# Mutations in a nanobody designed against a ribonuclease P protein

The target was the protein component of ribonuclease P from Thermodesulfobacteriota, part of the enzyme that trims precursor tRNAs. Its binding site combined an arginine-rich surface with a patch of nonpolar side chains. All structures and binding effects described here were computed, not measured.

Target sequence: MNRQTLRPWERIRNSADFTRCFKAGKRKRLPGLTVVYAPNSRGYRRIGLSVGRRIGPAVKRNRVKRILREIFRRNKTIFPDGYDFVFVPREDFLEIKWEEHIRHLRDAFYSS

Starting nanobody sequence: EVQLVESGGGLVQAGGSLRLSCVASGITDGFELAAWYRQPPGNERDWVATIVGERTYYADSVKGRFTVSRDNAKNTLYLQMNSLEPEDTATYYCWDIDRDIWGQGTLVTVSS

Predicted starting complex, target first:
Amino acid sequence: MNRQTLRPWERIRNSADFTRCFKAGKRKRLPGLTVVYAPNSRGYRRIGLSVGRRIGPAVKRNRVKRILREIFRRNKTIFPDGYDFVFVPREDFLEIKWEEHIRHLRDAFYSS
Amino acid sequence: EVQLVESGGGLVQAGGSLRLSCVASGITDGFELAAWYRQPPGNERDWVATIVGERTYYADSVKGRFTVSRDNAKNTLYLQMNSLEPEDTATYYCWDIDRDIWGQGTLVTVSS
């Protein structure tokens, strides 16, 4: 059984790691979503989430967080290993279908 | 059309304080993902601080002395600069990262 997991160490949790991403300054602006990213020293990819109150009440923010984690978990090959990715959704994130978010992310990050 | 205008720069003695403002026109929902950068004379633009949602991140050189904040009712991003040093002399720029818009900058000169 192939299993797509998101382990605790694949999540960016501390302030120093978020700081490294914002210092590096690289970003991709996509419909409904801005992704800030930087190399890490870990050899694998990690996800960080920055879902602010502009998104809406806590229930809506938690839904956005769940969707972003699921997109990352199920589509890891889109994202280069050795990078940290901080996802910053905008107010219109939920107005865009998951498949379209995935397509935009693939166009932005999948190198072939 | 969205424009960013920085203000509050000027000449200040070492140890002094200044508060910079960055006012955005043409938006209704304020700043979500934004940053301050600075360009010392004859040097490249350096990252100073980032605000995203309710969280802030700072360059090591300014941590503890500078505070980024915002008032989204006024569409304004702030940088409070305390304990200024001559090395803080630079043109300071605000950047709305989500919208990819830079201000024109405000000059801060710190004399010894």

Residues are numbered sequentially along each chain, without an antibody numbering scheme. On the target, helices supplied F18, T19, F22, R53 and R54, strands supplied R27, R29, T34, S50 and V88, and loops supplied G52, R90 and E91. Every mutation was in the nanobody, and each candidate was compared with the parent sequence, the best design up to that point.

## G30T and Y57K

In CDR1, G30 grazed target R54, while in CDR2, Y57 lay against target F18, T19 and F22. The candidate was predicted to bind much more weakly, and no reliable complex emerged. Lysine probably replaced an aromatic ring poorly on this patch, although G30T may have contributed.

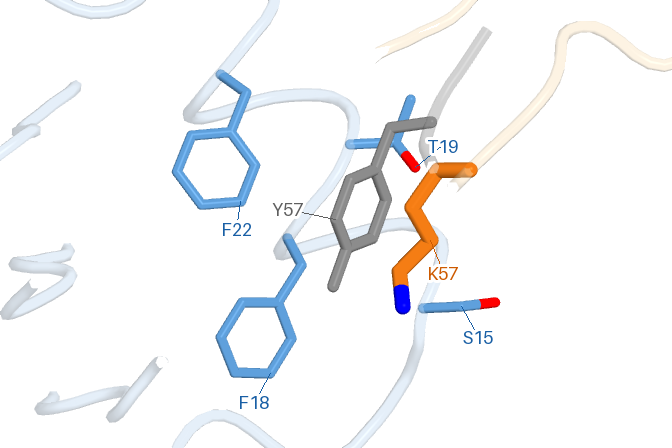
Y57K beside target S15, F18, T19 and F22, with the old side chain gray, the new one orange and target residues blue. The close-ups each come from a single predicted structure, whose polar contacts are dashed; some don't hold up in repeat predictions, and the text doesn't count them.

## Y57V and Y58E

This candidate replaced the same tyrosine and its neighbor Y58, which only brushed target T19. The pair was predicted to be strongly deleterious, leaving the binding geometry uncertain. Valine may have been too short to cover the phenylalanines, but its effect was not separated from that of Y58E.

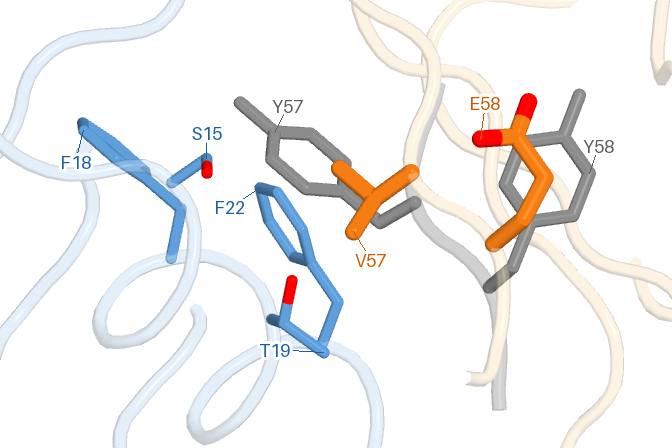
Y57V and Y58E with target S15, F18, T19 and F22.

## D29T and R55P

D29 in CDR1 formed a salt bridge with target R54 and sat near the like-charged target E91; R55 in CDR2 made no lasting contact. Much weaker binding was predicted, without a dependable pose. Losing the bridge or constraining CDR2 with proline could each have been responsible.

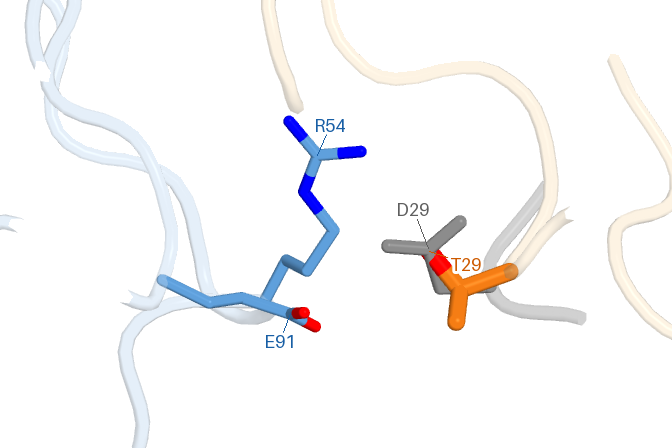
D29T, laid onto the earlier design's pose, with target R54 and E91.

## I97E and R99L

In CDR3, I97 rested against target R27, and R99 lay close to another positive charge, target R54. This candidate was predicted to bind much more tightly and became the parent sequence. E97 formed a salt bridge with target R27 and a backbone hydrogen bond to target R29, while L99 made no persistent contact. Nanobody D100 gave up target R27 and paired with target R29. Better charge complementarity was the likely reason, though neither mutation was tested alone.

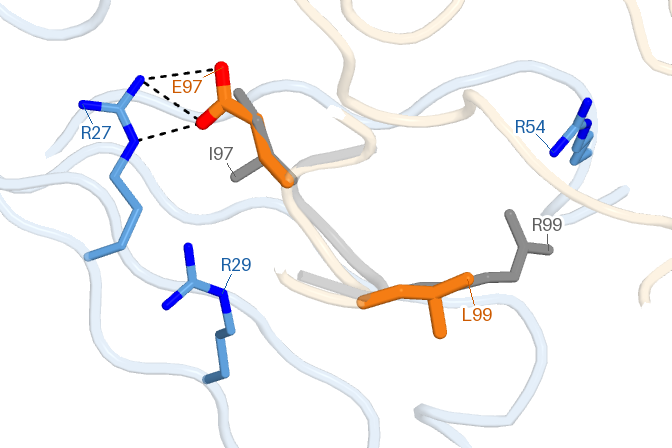
I97E and R99L with target R27, R29 and R54.

## D98S and D100S

D98 in CDR3 hydrogen-bonded to target T34 and formed a salt bridge with target R90; D100 bridged to target R29. Replacing both was predicted to be strongly deleterious. S98 only skimmed target R29 and S100 lost steady contact. Nanobody E97 picked up target R29 and T34, apparently too little to offset shrinking and neutralizing both side chains.

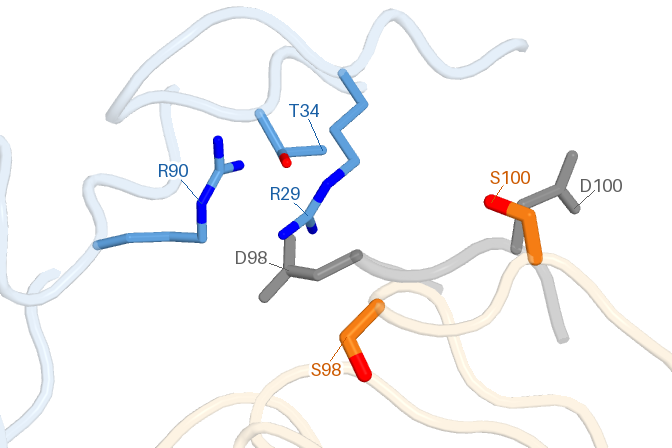
D98S and D100S with target R29, T34 and R90.

## Y57W

Here the tyrosine covering target F18, T19 and F22 was changed alone. The candidate was predicted to bind far more weakly. W57 kept those contacts and added a hydrogen bond to target S15, but nanobody E54 lost its hydrogen bond to the backbone of target R53. The larger ring may have displaced CDR2, although the contacts hardly explained so large a decline.

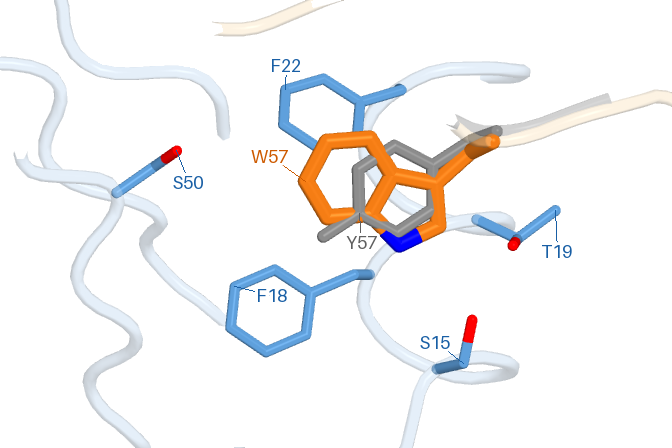
Y57W with target S15, F18, T19, F22 and S50.

## G30F and T50I

The backbone of G30 now hydrogen-bonded to target R54, and T50 in CDR2 touched target F22. The pair was predicted to weaken binding greatly, and the nanobody could not be placed with confidence. Either the loop needed glycine's flexibility or the added bulk fitted poorly; the result did not distinguish these.

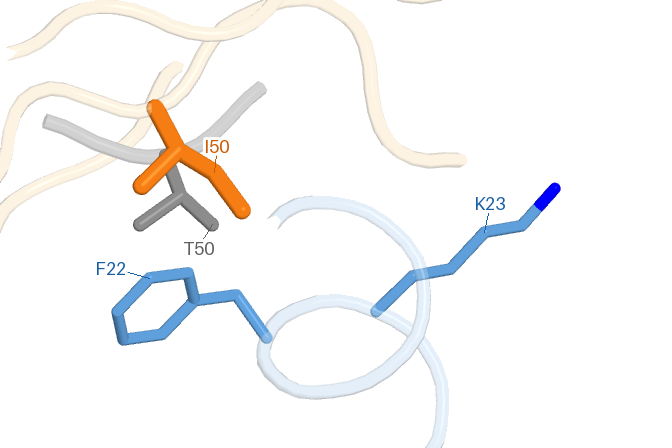
T50I with target F22 and K23.

## F31H and E54D

F31 in CDR1 had marginal contact with target R54. E54 in CDR2 leaned on target R53 and hydrogen-bonded to its backbone. Together the mutations were predicted to be strongly deleterious, with no trustworthy pose. F31 might have supported its own loop, but either change could have caused the loss.

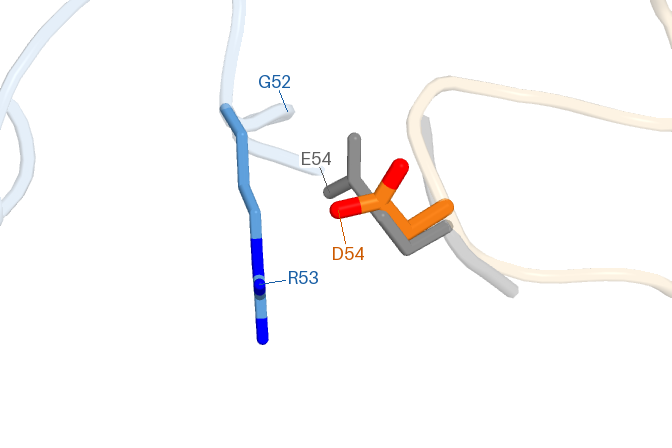
E54D with target G52 and R53.

## E54D and L99R

The glutamate beside target R53 was again shortened, and L99, which had no steady contact, reverted to arginine. This candidate was predicted to bind more tightly and became the parent sequence. D54 formed a salt bridge with target R53, while R99 made no lasting contact. Target R54 gained a bridge to nanobody D98 but lost bonds to nanobody D29, G30 and E32. The shorter acid plausibly suited target R53, and the result cast suspicion on F31H in the preceding candidate.

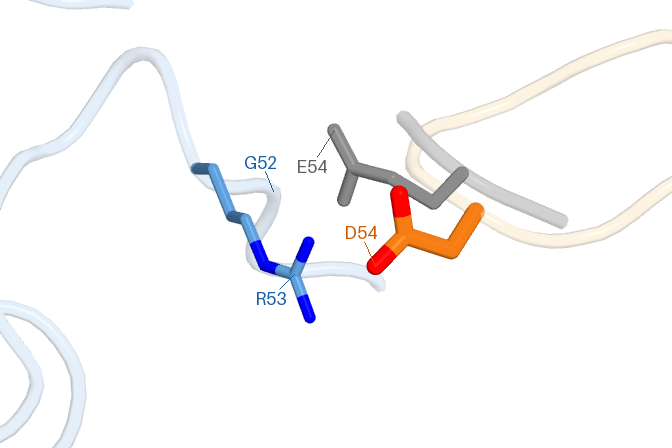
E54D with target G52 and R53.

## G53N

G53 in CDR2 made only glancing contact with target S50 and G52. Asparagine there was predicted to be beneficial, and the mutation entered the parent sequence. N53 hydrogen-bonded to both the backbone and side chain of target S50 and rested against target G52. A compact amide seemed to fill space that glycine had left empty.

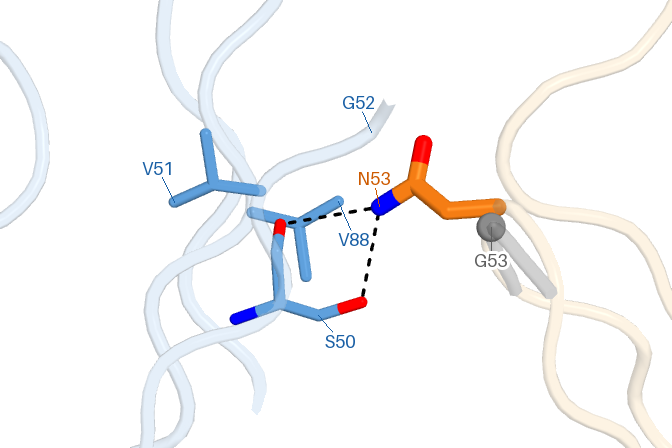
G53N with target S50, V51, G52 and V88.

## V52T and N53L

V52 in CDR2 sat against target F22 and V88, next to the bonds between N53 and target S50. Much weaker binding was predicted for this candidate. T52 kept target F22 and hydrogen-bonded to target S50 but lost target V88, while L53 lay against target G52, R54 and I55. Exchanging the polar and nonpolar roles of these neighbors probably mismatched the surface.

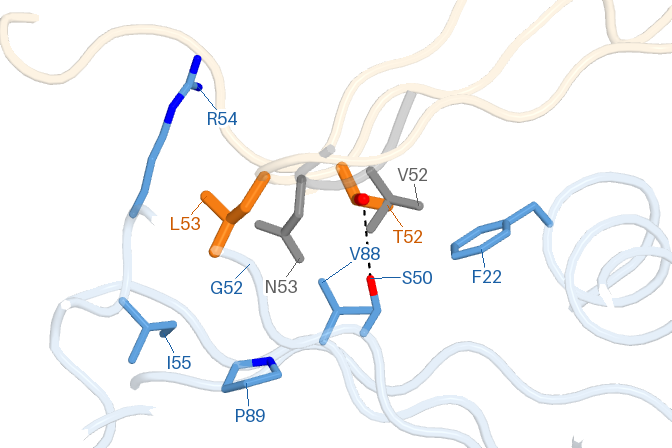
N53L and V52T with target F22, S50, G52, R54, I55 and V88.

## D29N and R99N

D29 made a backbone hydrogen bond to target R54 and remained near target E91; R99 had no stable partner. The pair was predicted to be neutral, so the parent sequence stayed. N29 only brushed target E91, and N99 made no steady contact. Neither charge appeared essential.

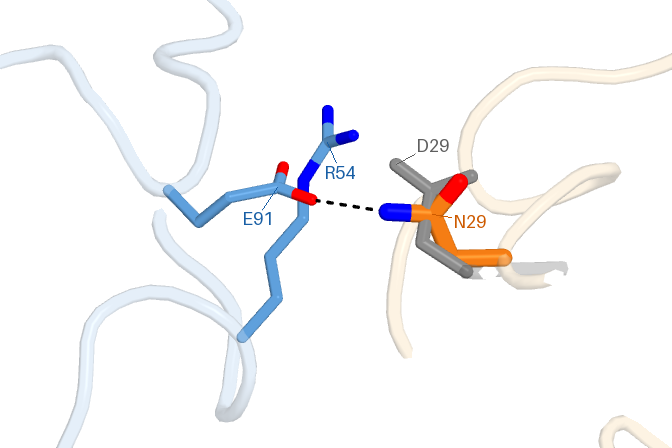
D29N with target R54 and E91.

## G30D and N53L

G30 was in faint contact with target R54, and N53 was bonded to target S50. The candidate was predicted to bind much more weakly and gave no reliable complex. Leucine could not reproduce the amide's hydrogen bonds, and aspartate may have strained CDR1 despite the nearby positive charge.

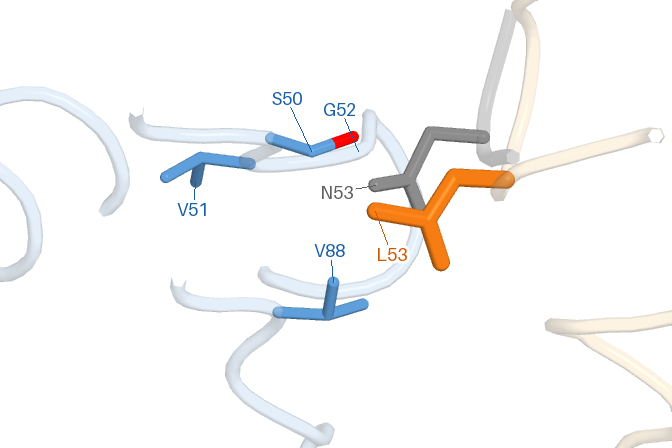
N53L with target S50, V51, G52 and V88.

## F31E and N53Q

F31 now had no persistent target contact, whereas N53 engaged target S50 and G52. These mutations were predicted to be strongly deleterious, and the pose became uncertain. Glutamine may have been too long, or losing the phenylalanine may have unsettled CDR1.

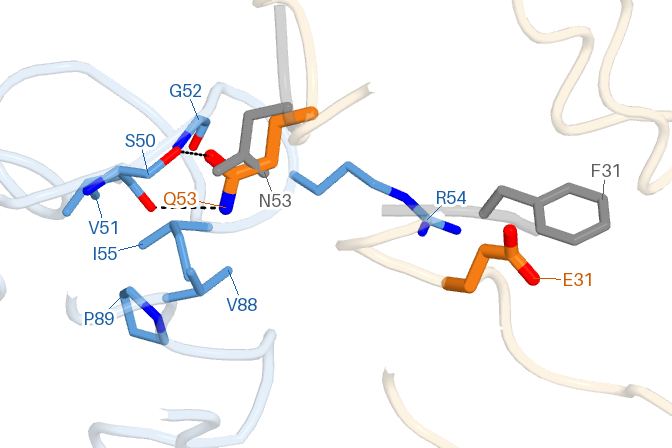
N53Q and F31E with target S50, V51, G52, R54 and I55.

## D29N and N53A

This candidate altered D29, near target R54 and E91, and removed the amide bonded to target S50. It was predicted to bind about as tightly as the parent sequence, which was retained. N29 kept the backbone bond to target R54 and hydrogen-bonded to target E91, while A53 nestled against target S50. Small size may therefore have mattered as much as hydrogen bonding at position 53, unless D29N masked a loss.

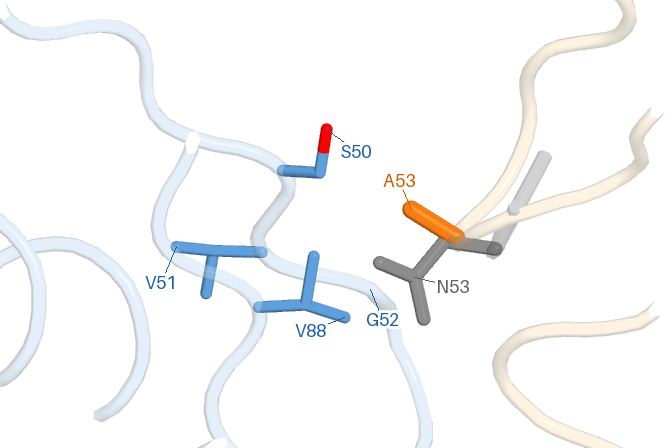
N53A with target S50, V51, G52 and V88.

## L33W and V52T

L33 in CDR1 contacted target F22, T34 and V88, sharing the nonpolar patch with nanobody V52. The pair was predicted to weaken binding sharply, and no convincing pose was found. Tryptophan may have crowded the patch while threonine introduced an ill-suited hydroxyl.

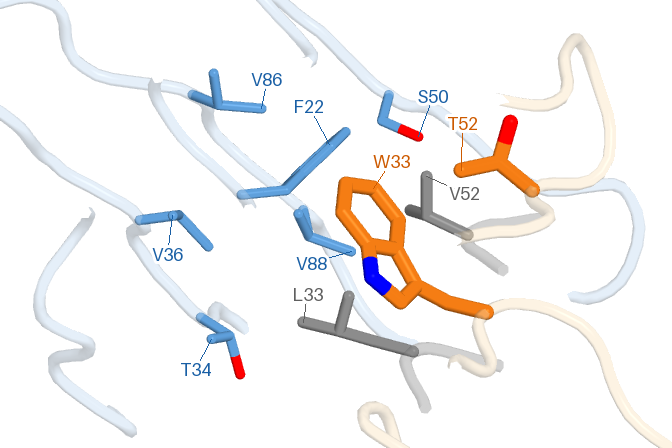
L33W and V52T with target F22, T34, V36, S50 and V88.

## N53K and D98Y

N53 held target S50, and D98 engaged target T34 and R90. This candidate was predicted to bind far more weakly, with no dependable geometry. A long, positive lysine plausibly clashed with the basic surface, although this pair alone could not exclude D98Y as the cause.

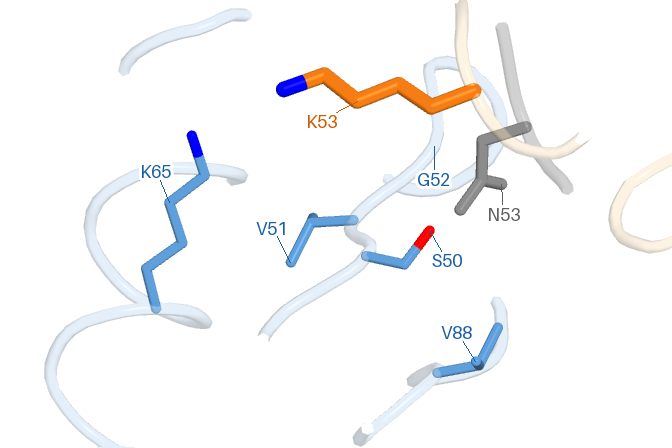
N53K with target S50, V51, G52, K65 and V88.

## D98Y

The aspartate bonded to target T34 and R90 was then replaced alone. The mutation was predicted to be neutral and was not kept. Y98 lay against target R90, which gained a salt bridge to nanobody D29, perhaps compensating for the lost charge. This implicated N53K in the preceding decline.

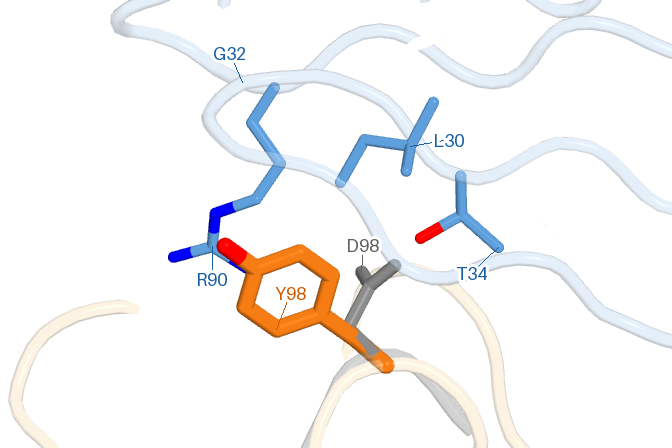
D98Y with target L30, G32, T34 and R90.

## Final design and target preferences

The best design carried G53N, E54D and I97E, with position 99 back at arginine. It was predicted to bind much more tightly than the starting nanobody, through a confidently modelled interface.

Final sequence: EVQLVESGGGLVQAGGSLRLSCVASGITDGFELAAWYRQPPGNERDWVATIVNDRTYYADSVKGRFTVSRDNAKNTLYLQMNSLEPEDTATYYCWDEDRDIWGQGTLVTVSS

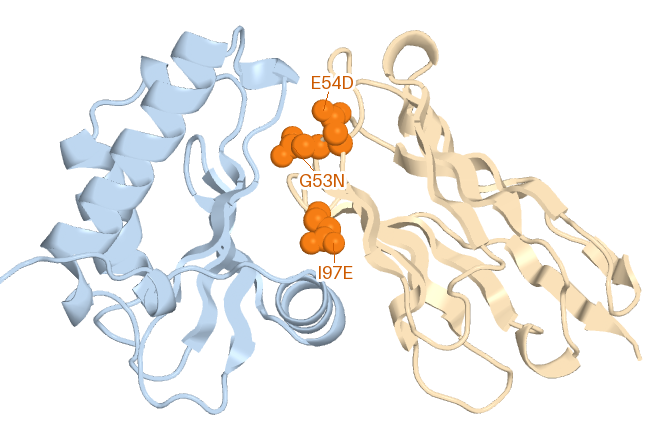
The final complex, with the target pale blue, the nanobody pale orange and side chains that differ from the start as orange spheres.

The predictions favored a nonpolar center surrounded by acidic side chains. Nanobody L33, W47, T50, V52 and Y57 gathered around target F22, with tyrosine preferred even to tryptophan at position 57. Around them, nanobody E32, D54, E97 and D100 paired with target R54, R53, R27 and R29, respectively. Position 53 favored a compact residue, ideally asparagine, against target S50. Position 98 accepted aspartate or tyrosine against target R90, and positions 29 and 99 tolerated asparagine.

The predictions argued against lysine at nanobody position 53 and against serine at both 98 and 100. Other long side chains at 53, threonine at 52, tryptophan at 33 and replacements of G30 or F31 also looked best avoided, although these were tested only in pairs.